Engineer: The target is an HTH arsR-type domain-containing protein from Methanococcus maripaludis: MLFKLLAKKYVKDILFLLNDRDEVSFKEILEIFGIDKSNLSKLMKELEKNYLVSRREESHELKIPKSFFKLTKKGQNAIKLYELEEKIQSGEEINEDSVFVINGNNNQNNIIGNNNRFQNGK

The starting design is a 92-residue minibinder: SEEEEEKIRAIVREAMRRVFNRFRDSGGYLEDDGEENMFILFGLNIILILRKLDGKNKEIALDAADEVLEEVLEEIKELKEEKEEDDDDDDD

Predicted complex (target, then binder):
């Protein structure tokens, strides 16, 4: 479920928001992205379940607990992957050791394309 | 089609299993950032595959990638547990 979760709408933007700030409340995320409250609640639970974010509840007022979120180390790893994706889309050179080498057999040529190189700007 | 779907699953599985096998054989899973490096390598390979796919086929590839990831994380856990047993012998 991890790669499917990372591909969902808003997830990239939410994780980058947490990367830019130390800690962000549920309310702040709602206001920034305009996401339906129920949908965001489900999404944040999925992110927490997959260890991408950690939740802290603040209850000093005792009326309604506030939830705050921080990026975990696994979440920081996801940021690194998104950054590499952006480099691939911009055509920047990627280390060959980071790319699985596909031999010339027909099955792999049908789906993956040429090869393991991204330095061609494609 | 069901035939195209099976082909996509097979390509994703083969690519990611090959990455894992190289990573395992090199001992990379023992490094402090071993699981991070595995995740990044898998992620790069799935990004390459997804660029060639649309719609439902993208979801099929993502499902296959998540299945392989779960398998290899369990394999790494088992390999690390075996290593810890060797280290515990020093207490004797």

How does it sit?

Analyst: Every structure and effect here comes from computed predictions, not measurements. Binder helix 2 lies along the target's Asn77 to Ile88 stretch, with binder Phe39 among target Leu2, Phe3, Leu6, Asn77, Ala78 and Leu81. Helix 3 holds the target's N-terminus: binder Asp66 hydrogen-bonds to the backbone of Leu2, Phe3 and Lys4, and binder Asp63 forms a salt bridge with Lys4.

Engineer: What does p.Glu36Lys/p.Asn45Arg do to affinity?

Analyst: It raises predicted affinity, making this mutant the running best. Both positions are in helix 2. Asn45 has no stable contact, whereas Arg45 forms a salt bridge with target Glu96. The pose shifts, bringing binder Leu41 against target Phe100 and binder Leu44 against Glu96. These gains may outweigh the cost of Lys36, which replaces a salt bridge to target Lys80 with neighbouring positive charges.

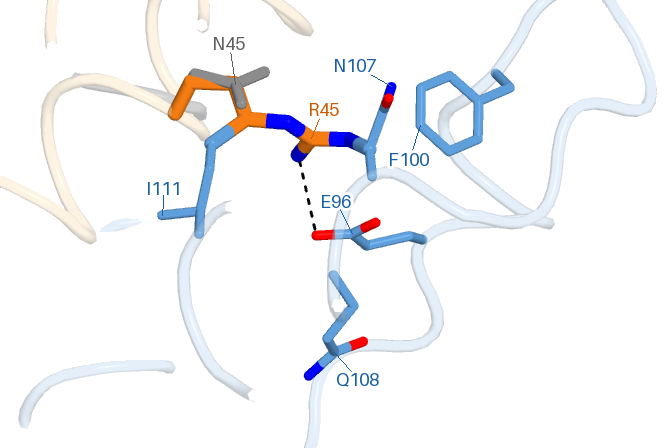
Binder p.Asn45Arg near target Glu96 and Phe100, with the old side chain gray, the new one orange and target residues blue. Each close-up shows one of several predicted models, with close polar atoms joined by dashes; only those that persist from model to model count as bonds in the text.

Engineer: Suppose p.Arg18Ala/p.Ile46Phe/p.Glu59Trp is added. Is the binder poorer?

Analyst: Yes, it is predicted to be far poorer, with no reliable placement on the target. In the running best, neither Arg18 nor Ile46 holds a lasting contact, but Glu59 in helix 3 pairs with target Lys4. Tryptophan cannot form that salt bridge, which may contribute.

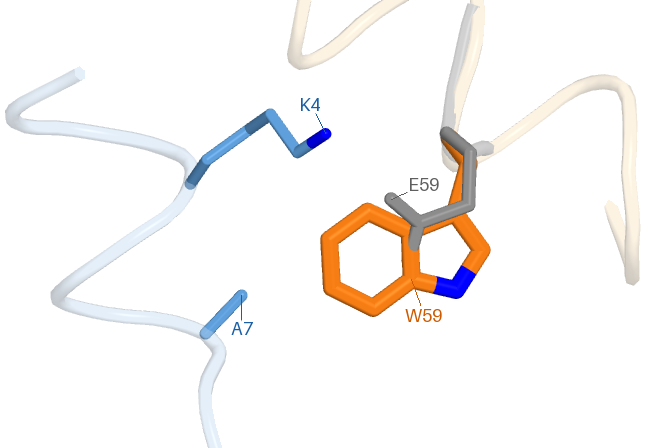
Binder p.Glu59Trp with target Lys4 and Ala7.

Engineer: Your verdict on p.Ile8Val/p.Lys36Asn/p.Phe39Met: help, hindrance or neither?

Analyst: A large predicted help, and the new running best. Neutral Asn36 removes the like charge beside target Lys80. Flexible Met39 keeps the phenylalanine's contacts with target Leu2, Asn77, Ala78 and Leu81, giving up Phe3 and Leu6 but adding Lys74. As the pose shifts, binder Asp33 pairs with target Lys73, and binder Asn37 hydrogen-bonds to the backbone of target Asn103. Position 8 stays off the interface. Charge relief and a closer fit are both plausible causes.

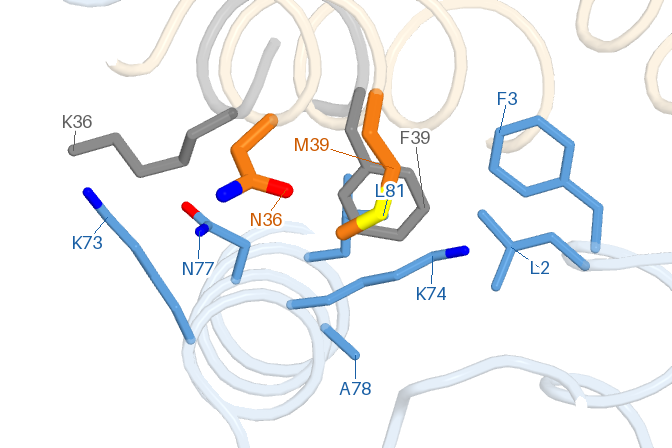
Binder p.Phe39Met and p.Lys36Asn with target Leu2, Lys74, Asn77 and Leu81.

Engineer: How does p.Glu2Lys/p.Leu41Ala/p.Ile47Leu affect affinity?

Analyst: Predicted affinity falls sharply. Leu41 in helix 2 rests against target Val99, Phe100 and Asn103, while little Ala41 only grazes Phe100. Binder Asn37 also loses its hydrogen bond, and Met39 some packing. Leu47 keeps target Glu85 and adds Ile88, and binder position 2 touches nothing, so the lost hydrophobic bulk at 41 is the likeliest cause.

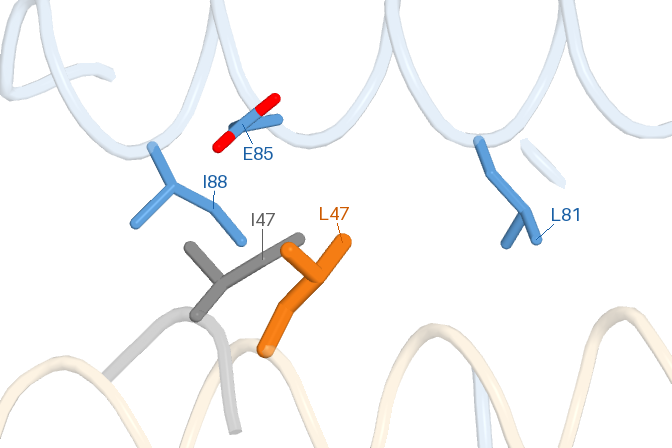
Binder p.Ile47Leu with target Leu81, Glu85 and Ile88.

Engineer: Would p.Phe23Gln/p.Ile40Glu/p.Ala65Val make a poorer binder?

Analyst: Yes, much poorer in the prediction, which finds no trustworthy binding position. Phe23 and Ala65 only brush the target, but Ile40 sits against target Asn77, Leu81 and Asn103. Burying a carboxylate there could be costly, though the other mutations might disturb the binder's own packing.

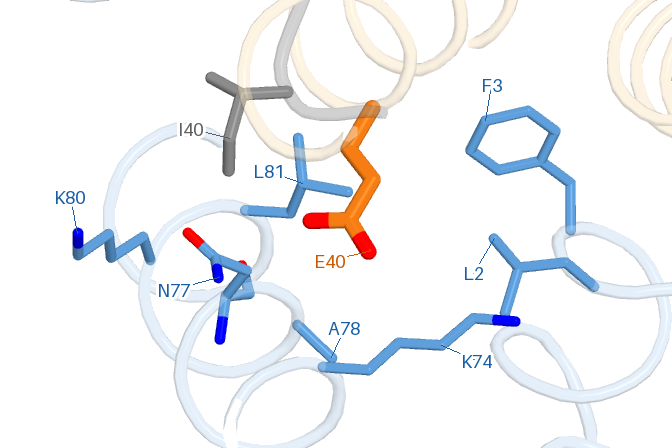
Binder p.Ile40Glu with target Asn77, Lys80 and Leu81.

Engineer: Is p.Phe23Tyr/p.Glu31Tyr/p.Asn37Asp a help, a hindrance or neither?

Analyst: A predicted hindrance. Asn37 hydrogen-bonds to the backbone of target Asn103, whereas Asp37 keeps no contact, perhaps because its side chain can no longer donate a hydrogen bond. Binder Asp33's salt bridge to target Lys73 goes too. Tyr23 still skims target Phe100, and Tyr31 loses the glutamate's faint contact with target Asn106 and Asn107.

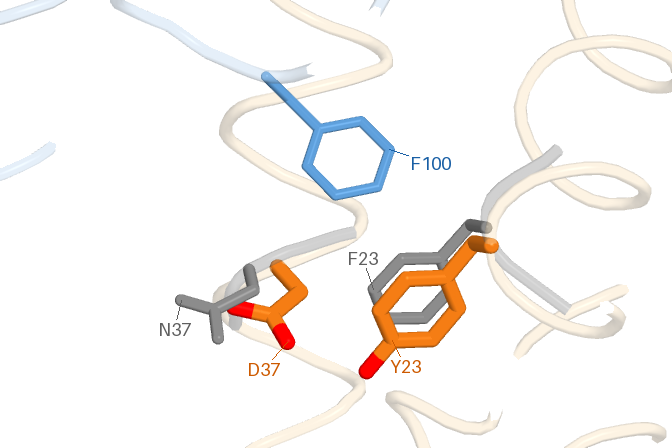
Binder p.Asn37Asp and p.Phe23Tyr with target Phe100.

Engineer: What happens to affinity with p.Arg22Lys/p.Leu62Ser?

Analyst: It is expected to drop steeply, and the modelled complex becomes uncertain. Arg22 in helix 1 pairs with target Asp97 and lies against Phe100, while Leu62 in helix 3 covers target Phe3. Lysine keeps the charge but lacks arginine's flat guanidinium, and serine is small and polar. Either loss could matter.

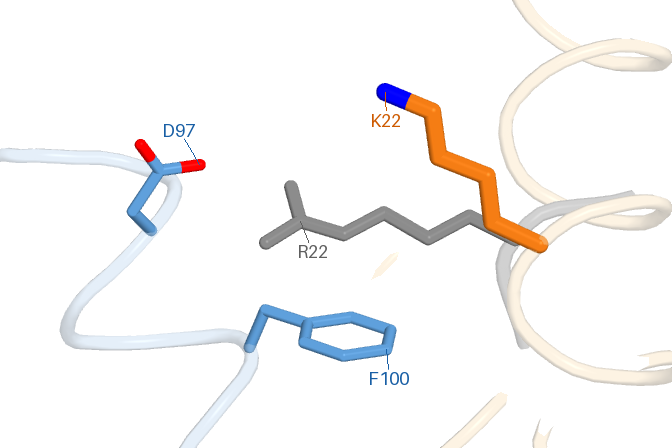
Binder p.Arg22Lys with target Asp97 and Phe100.

Engineer: Suppose the binder carries p.Glu31His/p.Ile40Val/p.Phe42Leu. Is it poorer?

Analyst: No, it is predicted to be better, and becomes the running best. In the loop, His31 settles against target Asn106, which the glutamate hardly reaches. Val40 keeps target Asn77 and Asn103 while releasing Leu81, and Leu42 keeps Phe3. Binder Asn36 now meets target Lys74, and binder Ala65 meets Phe3 as Ile46 leaves it. Smaller hydrophobic residues may seat helix 2 better, but their share cannot be separated from the histidine's.

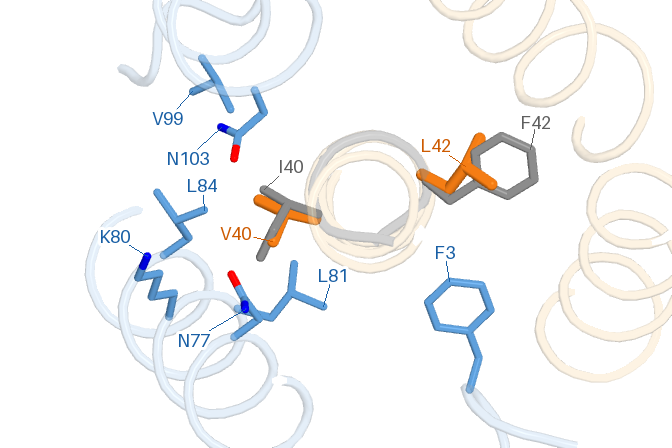
Binder p.Ile40Val and p.Phe42Leu with target Phe3, Asn77, Leu81 and Asn103.

Engineer: And your verdict on p.Asn36Glu/p.Val40Ala/p.Gly43Phe?

Analyst: A major predicted hindrance, leaving no dependable arrangement. Gly43 in helix 2 just skirts target Phe3 and Leu81, so a phenyl ring may have no room. Ala40 also offers less surface to target Asn77 and Asn103, and Glu36 puts a charge where asparagine meets target Lys74.

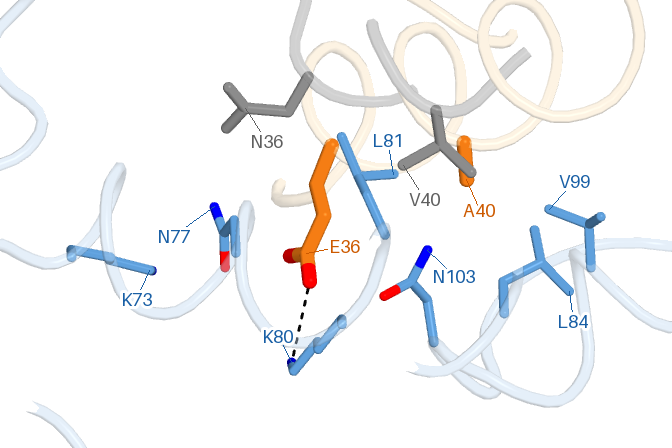
Binder p.Val40Ala and p.Asn36Glu with target Lys73, Asn77 and Asn103.

Engineer: What does p.Leu41Met/p.Leu48Met/p.Arg51Met do to affinity?

Analyst: It greatly reduces predicted affinity. Of leucine's three target partners, Met41 keeps only Phe100. Met48 keeps target Glu96 but loses Ile88, which position 51 still touches. Binder Arg22 and Ser26 also slip off Phe100. Leucine's branched shape may fill these sites better than methionine's slender chain.

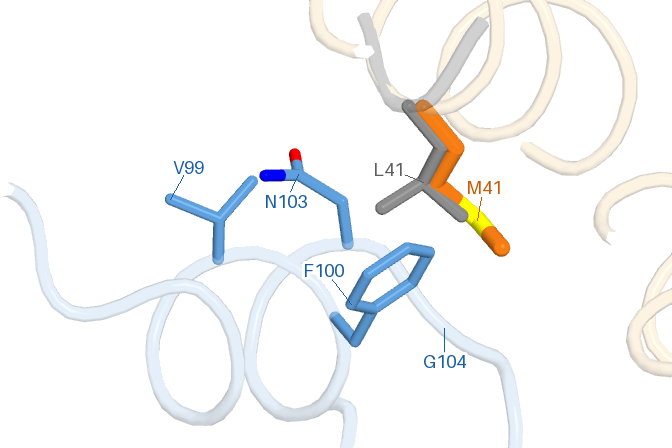
Binder p.Leu41Met with target Val99, Phe100 and Asn103.

Engineer: Does p.Asn21Ala/p.Ile47Leu/p.Arg51Lys leave the binder poorer?

Analyst: No, it is predicted to be about as good, so the running best stays. Leu47 adds target Ile88 to the isoleucine's Leu81 and Glu85, Lys51 touches Ile88 as arginine does, and position 21 remains off the interface. Small packing losses at binder Met39 and Val40 may offset the added contact.

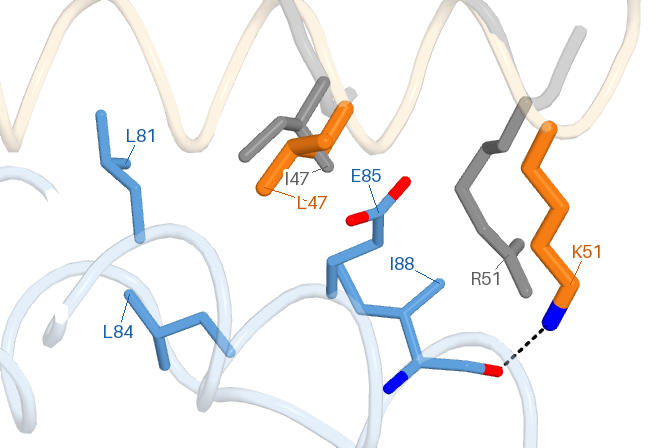
Binder p.Ile47Leu and p.Arg51Lys with target Leu81, Glu85 and Ile88.

Engineer: Help, hindrance or neither for p.Ala15Gly/p.Ser26Ala/p.Ile47Leu?

Analyst: Neither, really, by prediction, and it is not kept. Leu47 now reaches target Leu84 as well as Leu81, Glu85 and Ile88. In helix 1, Ala26 loses serine's contact with target Phe100, and position 15 has none either way. More contacts at 47 evidently need not mean a better design.

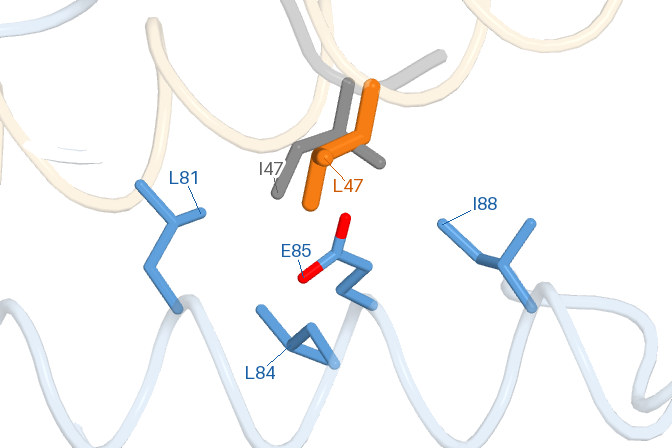
Binder p.Ile47Leu with target Leu81, Leu84, Glu85 and Ile88.

Engineer: Where does p.Phe23Tyr/p.Leu62Phe/p.Asp66Glu take affinity?

Analyst: Far down in the prediction, with the binder's placement unresolved. In the running best, Phe23 touches target Gly104, Leu62 touches Phe3, and Asp66 binds the N-terminal backbone. All three replacements are larger. Glutamate's extra carbon could misalign those hydrogen bonds, or the rings could crowd their neighbours.

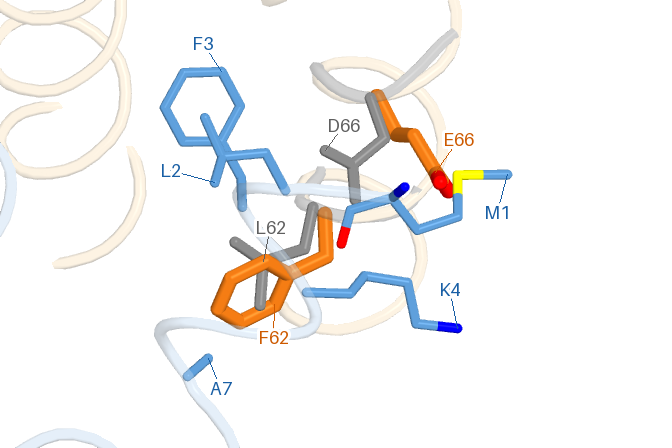
Binder p.Asp66Glu and p.Leu62Phe with target Leu2, Phe3 and Lys4.

Engineer: Suppose p.Ile47Leu/p.Asp63Glu/p.Asp66Glu is present. Poorer?

Analyst: Yes, far poorer as modelled, again without a credible complex. Leu47 appears in two mutants with unchanged predictions, so suspicion falls on helix 3. Asp63 pairs with target Lys4 and Asp66 grips the adjacent backbone. Both mutations preserve charge, suggesting that length matters. Both Glu66 mutants fare badly, though neither isolates it.

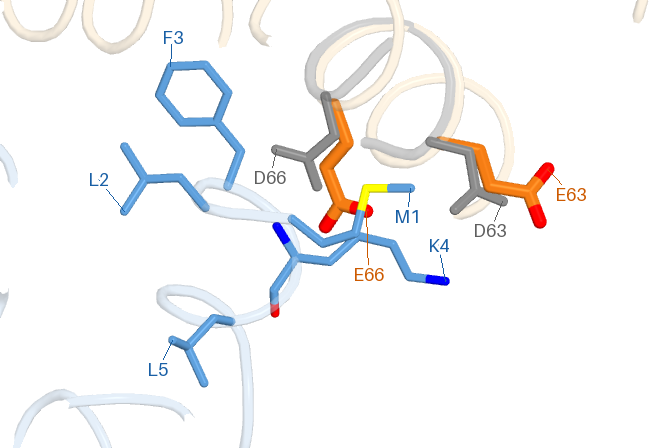
Binder p.Asp66Glu and p.Asp63Glu with target Met1 through Leu5.

Engineer: What is your verdict on p.Ser26Lys/p.His31Ser?

Analyst: A large predicted hindrance. Lys26 still touches target Phe100, but Ser31 loses histidine's contact with target Asn106. Binder Arg22, Asp33 and Asn36 lose packing against target Phe100, Lys73 and Lys74, respectively. The histidine may steady the loop, or the long lysine may displace Arg22.

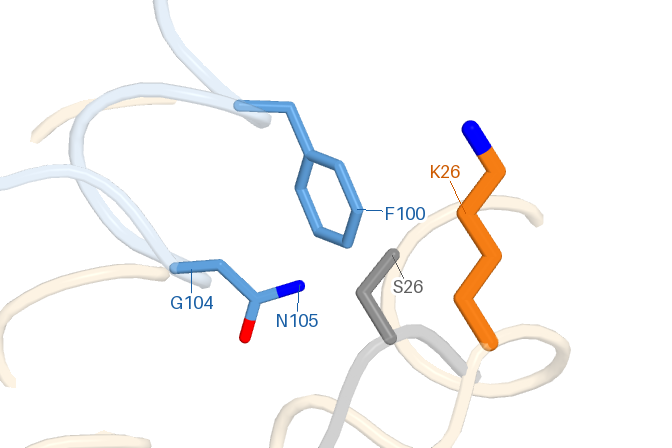
Binder p.Ser26Lys with target Phe100, Gly104 and Asn105.

Engineer: How does affinity respond to p.Gly27Met/p.Gly28Thr/p.Glu70Ile?

Analyst: Predicted affinity falls a long way. Thr28 meets target Asn105, where glycine only brushes Gly104. Ile70 firms up a faint contact with target Met1, and position 27 stays out of contact. Binder Ser26 loses target Phe100 and Met39 loses Ala78, but these changes hardly explain so large a drop. The loop may need its glycines to turn.

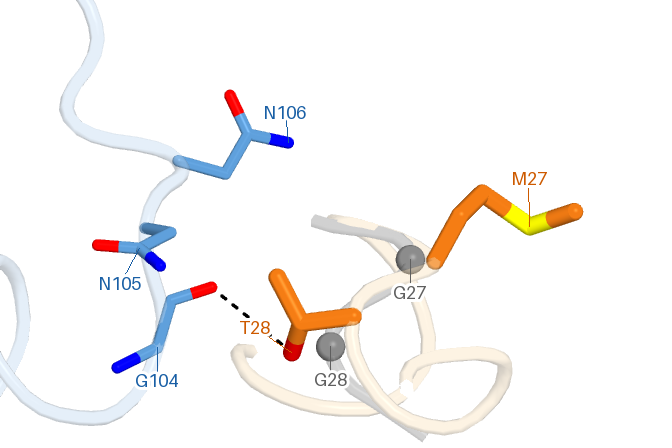
Binder p.Gly28Thr and p.Gly27Met with target Gly104, Asn105 and Asn106.

Engineer: Which design is best overall?

Analyst: The one carrying p.Ile8Val/p.Glu31His/p.Glu36Asn/p.Phe39Met/p.Ile40Val/p.Phe42Leu/p.Asn45Arg. It is predicted to bind far better than the start, with a confidently modelled interface. Its sequence is: SEEEEEKVRAIVREAMRRVFNRFRDSGGYLHDDGENNMMVLLGLRIILILRKLDGKNKEIALDAADEVLEEVLEEIKELKEEKEEDDDDDDD

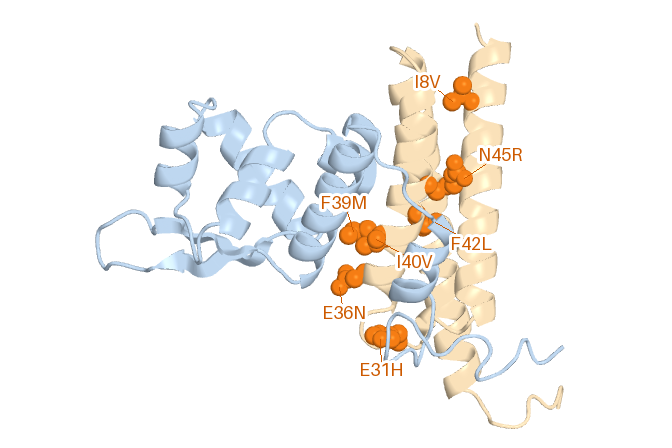
The final complex, with the target pale blue, the binder pale orange and side chains that differ from the start as orange spheres.

Engineer: What does this target want from a binder?

Analyst: The predictions favor medium-sized hydrophobic residues along binder helix 2: Met39 by target Leu2 and Leu81, Val40 by Asn77, Leu41 by Val99 and Phe100, isoleucine or leucine at 47, and Leu48 by Ile88. Binder Leu42, Leu62 and Leu69 surround target Phe3.

Around that core, they favor binder Arg22 and Arg45 opposite target Asp97 and Glu96, and binder Asp33 and Asp63 opposite target Lys73 and Lys4. Binder Asp66 holds the N-terminal backbone, with neutral Asn36, Asn37 and His31 making the contacts around the loop.

They disfavor charge at binder positions 37 and 40, alanine or methionine at 41, bulk at 43, longer acids at 63 and 66, and replacing the loop glycines. Since every mutant combines mutations, each of these preferences remains an inference.